The target is a bacterial pyridoxamine 5'-phosphate oxidase N-terminal domain-containing protein.

Target sequence: MGSHNFKHVITDEADLRTVLGIPSQMAADKVIDHIDQHCAALIAKSPFLIIASADADGNMDVSPKGDPAGFVKVLDAKTLVIPDRKGNKRGDTFTNILKNPRVALIFLTPGYQETLRVSGTAKIVRDSDLLQSFAHHGTLPLFATVVNVEKALFHCAKCIIRSGLWEHTGVEGVPSLGTVLVDHAELDQTPEEVQRSLDESLVNNLY

Starting minibinder sequence: MELSIWQKIKLVELTYDAYQAVEEGDTERLEATLDEIMDLGVDLETLLRQARDFNYPPSFLEAAAEAWRRVERRRRRRRRR

Predicted starting complex, target first:
């Protein structure tokens, strides 16, 4: 447990509202309960999303999902389908969904300053005709996450603008994943050996 | 009408393609897209109901219905020969 004692902790909504204020009617009303044509158009151009899930106790996980733009399919105005391909087999998102079906999604579209947020409930399905609709280079996804949409919201992400998120193409002074894994998993391999294995997996197992 | 999963996905995509054709004034693309929708076994009532569910504007629904009738007549003439 941290040793620092904070003196001014906000503990109820009334205190929060004295600082944050009350949202405008427009801000309150921009949430819809389905996927309309605007939502569908953005989803068709989105190559990336983050899905949030939680176990039965509320322990949260977030996971990136990415594929060529439009990989999330809209089945109808209340239903999205997310294909799930090979990963590191941890499956934290999927085990959470089995215990707690509530999920939230944020769609990120490079070059676009708005985000689409969707929340609802999910199930994990492996119906063969569904999986075949996602075939890519002869490879099927392992299964799909089907989301029943309860809320959808376009949100202006000033944080994307402030950070220049779509403008950066490189970074210096950060550790390689090979180094991180050697240290965190206490591996006997060198960082270079681990990094070589990771690079080979990207070549051979991307789909 | 009960569509398969693949047909439902395709119908959503084709409906957006048809809408884009209307916005661009591309009559040939609109009619080709509606022809594809008909190949799914979808009727006009189903197309318009889905378009309403996604909140497409009434002007699109009107344009789609008019073009649908032209495509339908063309398909009937092809089958009778």
């Amino acid at each position: 447990m941290g040793s620092h004692n904070f003196k001014h902790v906000i503990t109820d909504e009334a205190d929060l509202r004295t600082v944050l204020g009350i949202p405008s009617q427009m801000a309150a009303d921009k949430v819809i309960d389905h996927i309309d044509q605007h939502c569908a158009a953005l989803i068709a151009k989105s190559p990336f999303l983050i899905i949030a899930s939680a176990d039965a106790d509320g322990n949260m996980d977030v996971s990136p999902k990415g594929d060529p733009a439009g990989f999330v399919k809209v089945l109808d105005a209340k239903t999205l389908v997310i294909p799930d391909r090979k990963g590191n087999k941890r499956g934290d998102t999927f085990t959470n969904i089995l215990k707690n079906p509530r999920v939230a999604l944020i769609f990120l579209t490079p070059g676009y300053q708005e985000t689409l947020r969707v929340s609802g409930t999910a199930k994990i399905v492996r119906d063969s005709d569904l999986l075949q609709s996602f075939a890519h280079h002869g490879t099927l996804p392992l299964f799909a996450t089907v989301v029943n949409v309860e809320k959808a919201l376009f949100h202006c992400a000033k944080c994307i603008i402030r950070s220049g998120l779509w403008e950066h193409t490189g970074v210096e002074g950060v550790p390689s994943l090979g180094t991180v894994l050697v240290d965190h998993a206490e591996l006997d391999q060198t960082p270079e050996e681990v990094q070589r294995s990771l690079d080979e997996s990207l070549v051979n197992n991307l789909y | 009408m009960e569509l398969s999963i693949w047909q439902k996905i395709k119908l959503v995509e084709l409906t957006y393609d048809a809408y884009q054709a209307v916005e661009e004034g591309d009559t040939e693309r609109l009619e080709a897209t509606l022809d594809e929708i008909m190949d799914l076994g979808v009727d006009l009532e189903t197309l318009l109901r889905q378009a309403r569910d996604f909140n497409y504007p009434p002007s699109f629904l009107e344009a789609a219905a008019e073009a649908w009738r032209r495509v339908e007549r063309r398909r009937r003439r092809r089958r009778r020969r």

All structures and effects described here are computed predictions for the binding interface, not measurements.

The first variant makes the binder replacements K8L, E13D, F54V and Y56H. In the starting design, K8 rests against the target's L75, E13 forms a salt bridge with its K73, and Y56 lies against its Q37. F54, on the third helix, nestles among target residues I35, D36, A40, V74, D76 and A77, with a backbone hydrogen bond to Q37. Computed binding goes down sharply. No reliable bound arrangement emerges, so the cause is uncertain, but valine would fill much less of the F54 site and aspartate has less reach toward K73. The starting design remains the parent sequence, on which variants are built until one outranks it.

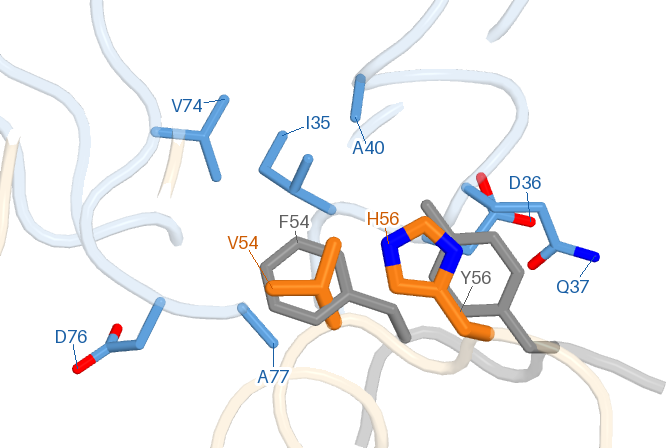
F54V and Y56H near target residues I35, Q37, A40 and V74, with old side chains in gray, new ones in orange and target residues in blue. The close-ups each come from a single predicted structure, whose polar contacts are dashed; the text goes by what most predictions agree on, which may be fewer bonds.

Next come M1Q, E28A, L34M and N55S. Of these binder residues, only the loop residue N55 steadily touches the target, hydrogen bonding to H34, leaning on D36 and making a backbone hydrogen bond with Q37. The variant ranks about level with the parent sequence and is not kept. S55 holds only the bond to H34, which suggests that a small polar side chain is enough here.

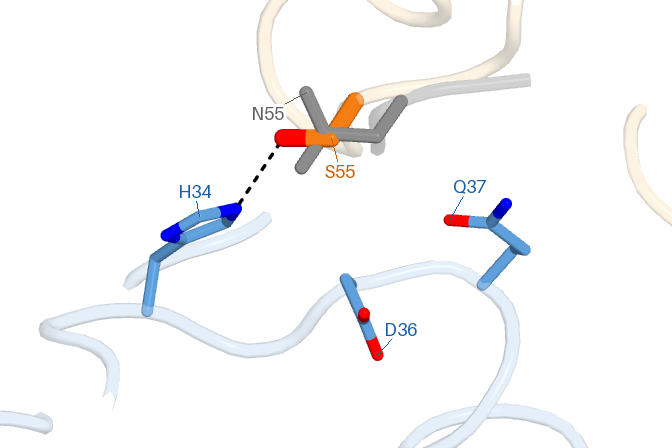
N55S beside the target's H34, D36 and Q37.

I9W is paired with N55H. I9, on the binder's first helix, sits against K73 and L75 in a target strand, while N55 meets the target's H34, D36 and Q37. This pair is predicted to impair binding. W9 keeps the same partners, H55 engages only H34, and the binder's Y16 gains contact with Q37. However, K8 leaves the target's L75, and F54 loses both A40 and its backbone bond to Q37. The bulkier rings may nudge the binder out of its fit.

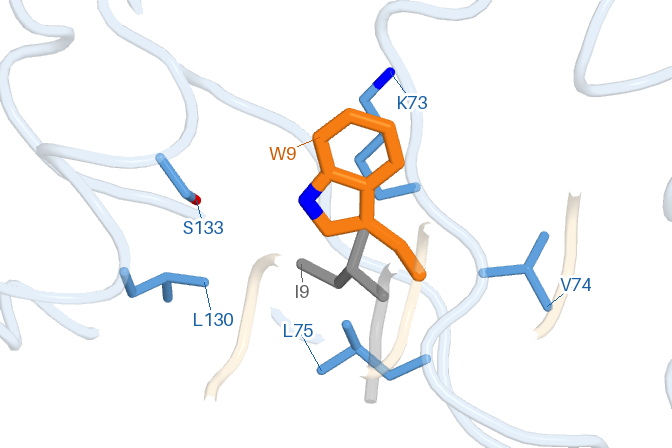
I9W with the target's K73, V74, L75, L130 and S133.

Another variant combines V12T, in the first helix where valine touches the target's V74, with Y56W, in the loop where tyrosine touches its Q37. It ranks far lower, and no dependable complex is predicted. Threonine resembles valine in shape but brings a hydroxyl to a nonpolar contact, and tryptophan may crowd the loop. Either could be responsible.

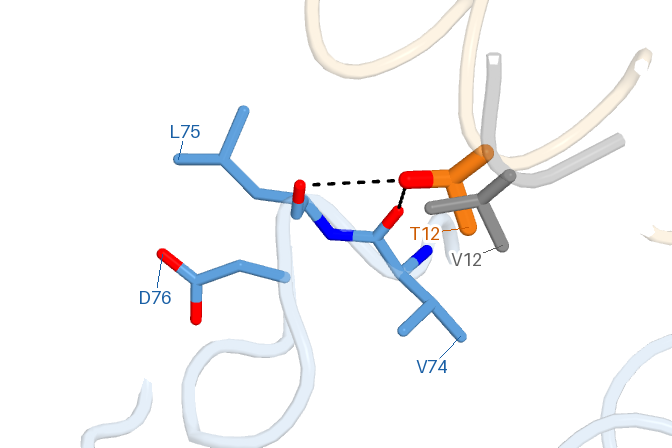
V12T next to the target's V74, L75 and D76.

Y16V and E36R are tested together. Y16, on the first helix, contacts the target's A41, whereas the binder's E36, on the second helix, has no lasting partner on the target. The modelled interaction gets stronger. V16 touches both A40 and A41, and a compact nonpolar side chain plausibly fits the small methyl groups on this target helix better than a long ring does. R36 stays out of contact, although its reversed charge could contribute indirectly. Both replacements enter the parent sequence.

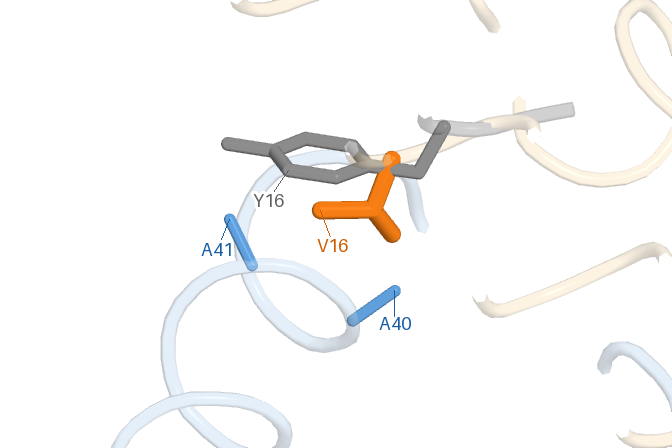
Y16V facing the target's A40 and A41.

On this background come I9T, V16F, Y19H and Y56L. I9 lies against the target's K73 and L75, V16 against A40 and A41, and Y56 against Q37, while Y19 makes no steady contact. Together they are predicted to destabilize the complex considerably. T9 loses L75, F16 trades A41 for Q37, and L56 no longer holds on to the target. F54 also loses A40, and N55 its backbone bond to Q37. H19 gains a hydrogen bond to Q37, but this apparently cannot offset the disturbed packing.

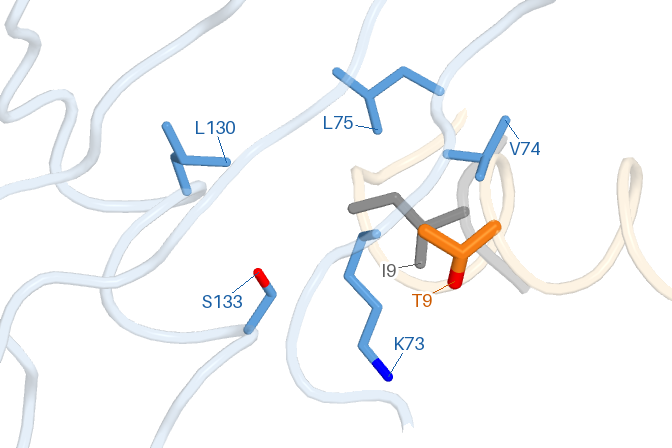
I9T with the target's K73, V74, L75, L130 and S133.

The following variant carries W6L, K8L, Y19K and N55Q. In the parent sequence, W6 touches the target's S133, K8 touches L75, Y19 has no regular partner, and N55 bonds to H34 and Q37. Computed binding goes down. Yet L6, L8 and Q55 all preserve those contacts, and K19 adds a hydrogen bond to the target's Q37. The contacts do not explain the decline, and the variant is set aside.

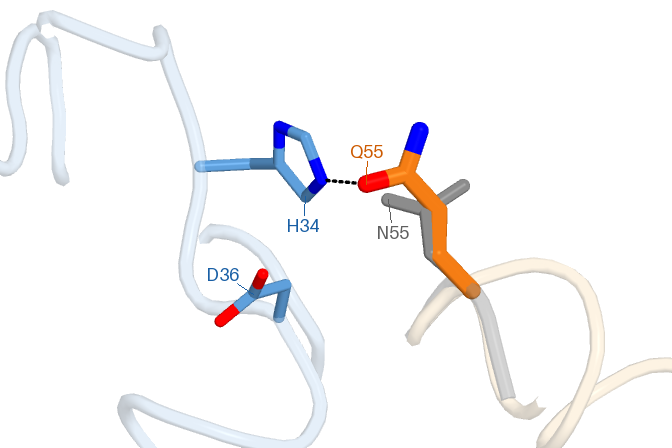
N55Q near the target's H34 and D36.

K8H, I9A, Y19K and F54M are then introduced. K8 and I9 share the target's L75, with I9 also reaching K73. Y19 is free of steady contacts, and F54 occupies the site lined by the target's I35, A40 and V74. The result ranks far below the parent sequence, with no trustworthy placement of the binder. Alanine removes most of the side chain at position 9, and flexible methionine lacks the flat ring of phenylalanine, so separate parts of the interface may suffer at once.

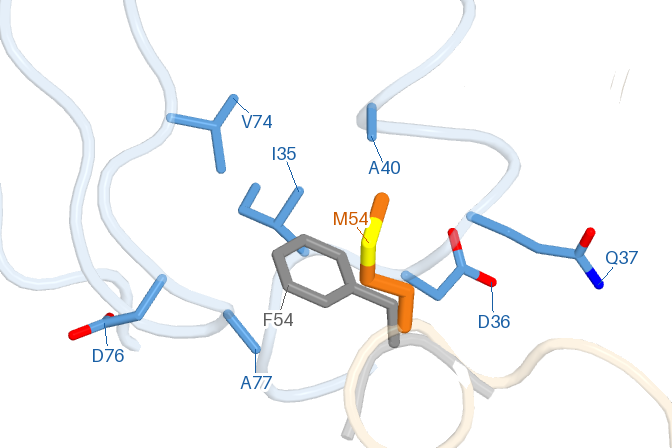
F54M, overlaid on the parent's pose, among target residues including I35, A40, V74 and A77.

In the next pair, I5E alters a first-helix residue that now touches the target's L75 and L130, and F54T alters the ring beside its I35, A40 and V74. Predicted binding is severely impaired, and the model cannot settle on a complex. A likely reason is that both replacements put polar groups against nonpolar surface: a charge beside the leucines, and a short hydroxyl-bearing side chain in place of the ring.

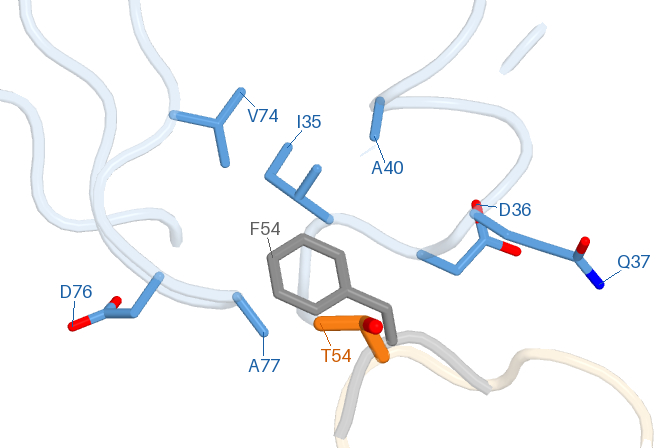
F54T, overlaid on the parent's pose, with target residues including I35, A40, V74 and A77.

W6L returns alongside Y19Q, N55T and P57Y. W6 contacts the target's S133, Y19 has no stable contact, N55 bonds to H34 and Q37, and the loop residue P57 only grazes Q37. This combination ranks much lower, leaving no credible bound structure to inspect. One possibility is that removing the rigid proline and adding a branched threonine reshapes the loop that follows F54.

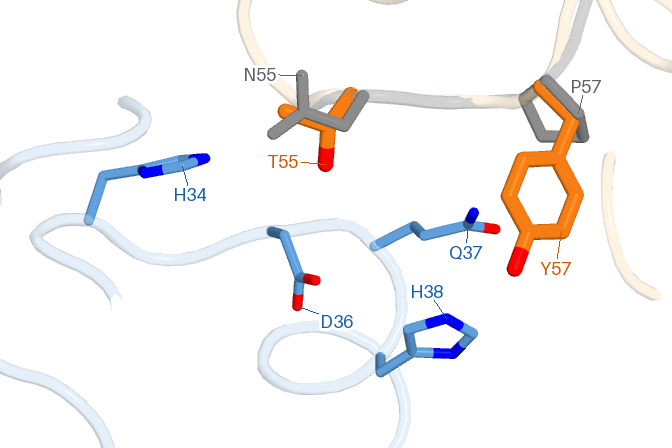
N55T and P57Y, overlaid on the parent's pose, near the target's H34, D36, Q37 and H38.

D53Y and F54T change neighbors on the third helix. D53 just brushes the target's H34 and A77, while F54 is surrounded by the target's I35, A40, V74 and nearby residues. The modelled interaction gets much weaker, and the binder's position is again uncertain. A ring at position 53 does not appear to substitute for the one at 54. Every variant lacking F54 has fared this way, which points to an anchoring role, although it was never replaced alone.

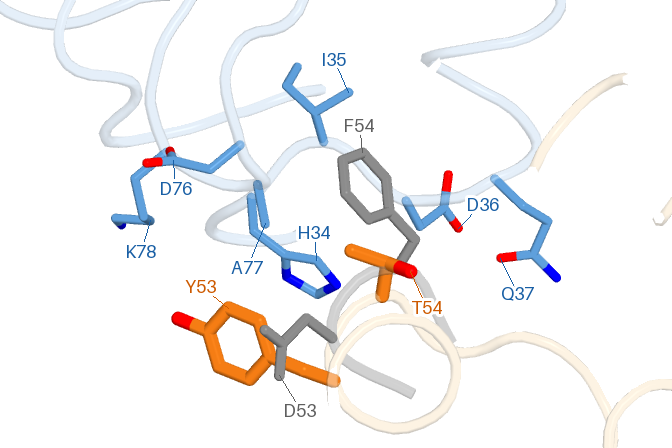
F54T and D53Y with target residues including H34, I35, D76 and A77.

K8R and V16E act on the first helix, where K8 contacts the target's L75 and V16 its A40 and A41. These replacements are predicted to destabilize the complex. R8 exchanges L75 for a salt bridge with D76, and E16 exchanges the alanines for a hydrogen bond to Q37. F54 gains packing against Q37, while N55 loses its backbone bond there. The new polar links probably repay too little, since exposed charged groups already interact well with water.

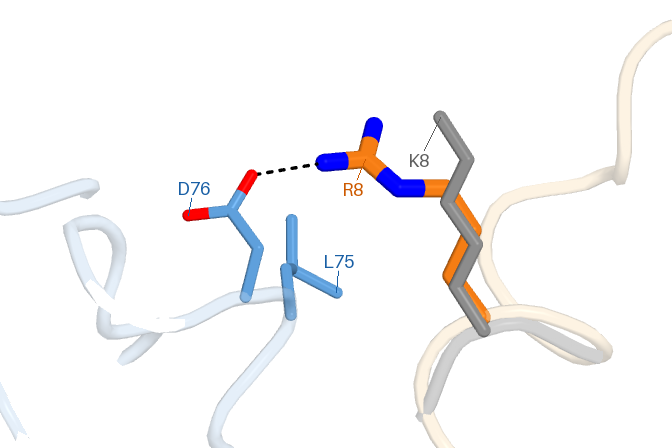
K8R beside the target's L75 and D76.

With I5L and V16D, the affected contacts are those of I5 with the target's L75 and L130, and of V16 with its A40 and A41. The variant ranks lower. L5 keeps both leucines and also reaches the target's D127, but D16 finds no steady partner and N55 loses its backbone bond to Q37. Aspartate is the likelier culprit, as a carboxylate is a poor match for alanine methyl groups.

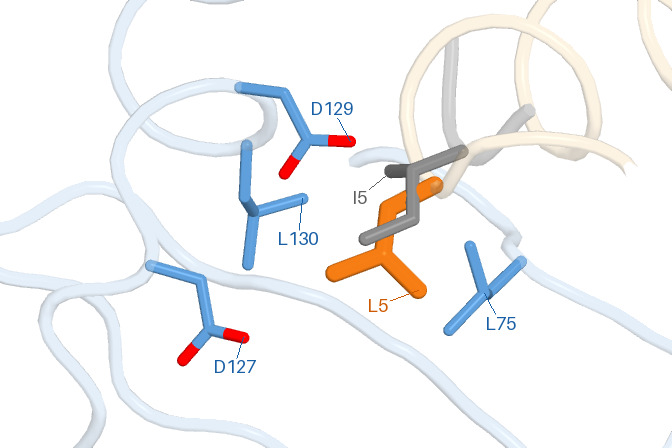
I5L with the target's L75, D127, D129 and L130.

Another set comprises I5V, V16Y, D53Q and P57R. I5 meets the target's L75 and L130, and V16 its A40 and A41, while D53 lightly touches H34 and A77, and P57 skims Q37. Computed binding goes down steeply. V5 keeps L130 but swaps L75 for D129, and Y16 keeps A41 but swaps A40 for Q37. Q53 remains marginal and R57 makes no lasting contact. F54 also loses A40, and N55 loses its bonds to H34 and Q37, suggesting a disturbance across the interface.

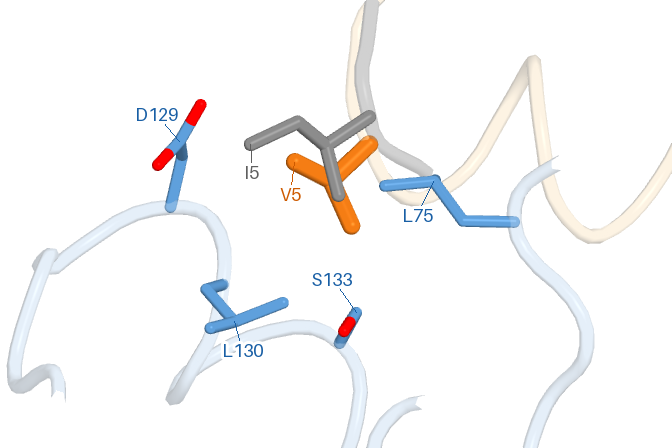
I5V near the target's L75, D129, L130 and S133.

V16Y is also tried with Q20E, N55S and W68Y. V16 covers the target's A40 and A41, and N55 bonds to its H34 and Q37, whereas Q20 and W68 have no steady target contacts. The modelled interaction gets weaker. Y16 touches only A41, S55 bonds only to H34, and F54 loses A40, while E20 and Y68 stay out of contact. Because N55S appeared earlier without an overall penalty, suspicion falls mainly on the return of tyrosine at position 16.

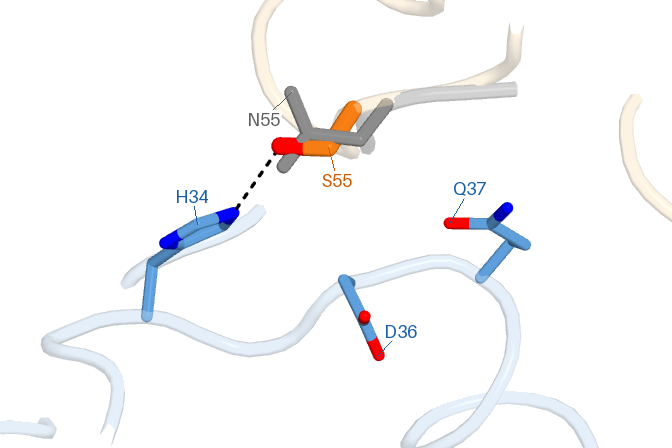
N55S with the target's H34, D36 and Q37.

A further variant joins W6Y, L47F, N55S and A65G. W6 lies against the target's S133, and N55 bonds to its H34 and Q37. L47 and A65, on the binder's third and fourth helices, make no steady target contact. This set is predicted to improve binding. Y6 gives up S133, S55 retains only H34, and neither F47 nor G65 engages the target. The contacts therefore do not account for the gain, which might come from altered packing within the binder. All four replacements are carried forward.

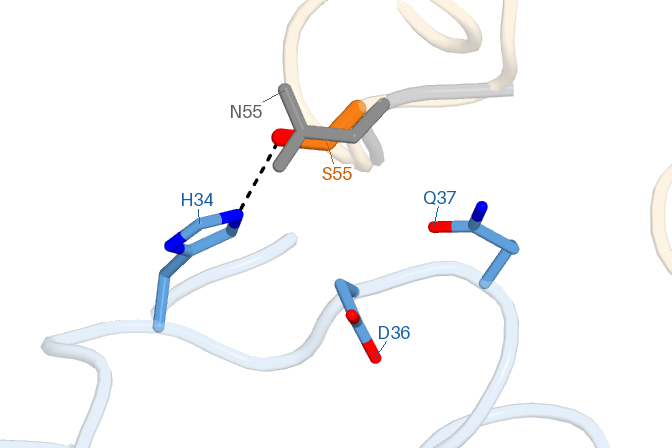
N55S alongside the target's H34, D36 and Q37.

The best design overall thus carries W6Y, Y16V, E36R, L47F, N55S and A65G. It ranks far higher than the starting design, and its interface is predicted with confidence.

Final sequence: MELSIYQKIKLVELTVDAYQAVEEGDTERLEATLDRIMDLGVDLETFLRQARDFSYPPSFLEAAGEAWRRVERRRRRRRRR

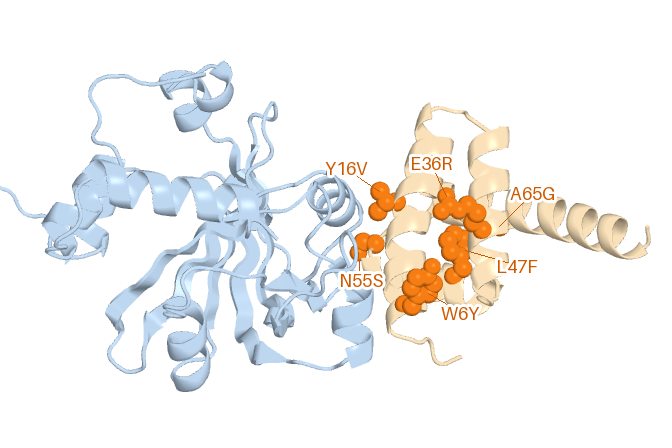
The whole final complex, with the target in pale blue, the binder in pale orange and side chains that differ from the start as orange spheres.

For this target, the predictions favor an aromatic anchor supported by closely fitting aliphatic side chains. The binder's F54 fills the site formed by the target's I35, D36, A40, V74, D76 and A77, and bonds through its backbone to Q37. On the first helix, I5 meets the target's L130, I9 its K73 and L75, V12 its V74, and a compact V16 its A40 and A41. K8 lies along the target's L75, and E13 supplies a negative charge for its K73. In the binder's loop, a small polar residue at 55 suffices to bond with the target's H34, while Y56 rests on Q37.

The predictions argue against giving up the ring at binder position 54, placing acidic or aromatic residues at 16, making 5 or 12 polar, and markedly shrinking or enlarging 9. These preferences are inferred from combined replacements, so none is established alone. Across the variants, keeping the nonpolar fit appears to matter more than adding a hydrogen bond or salt bridge.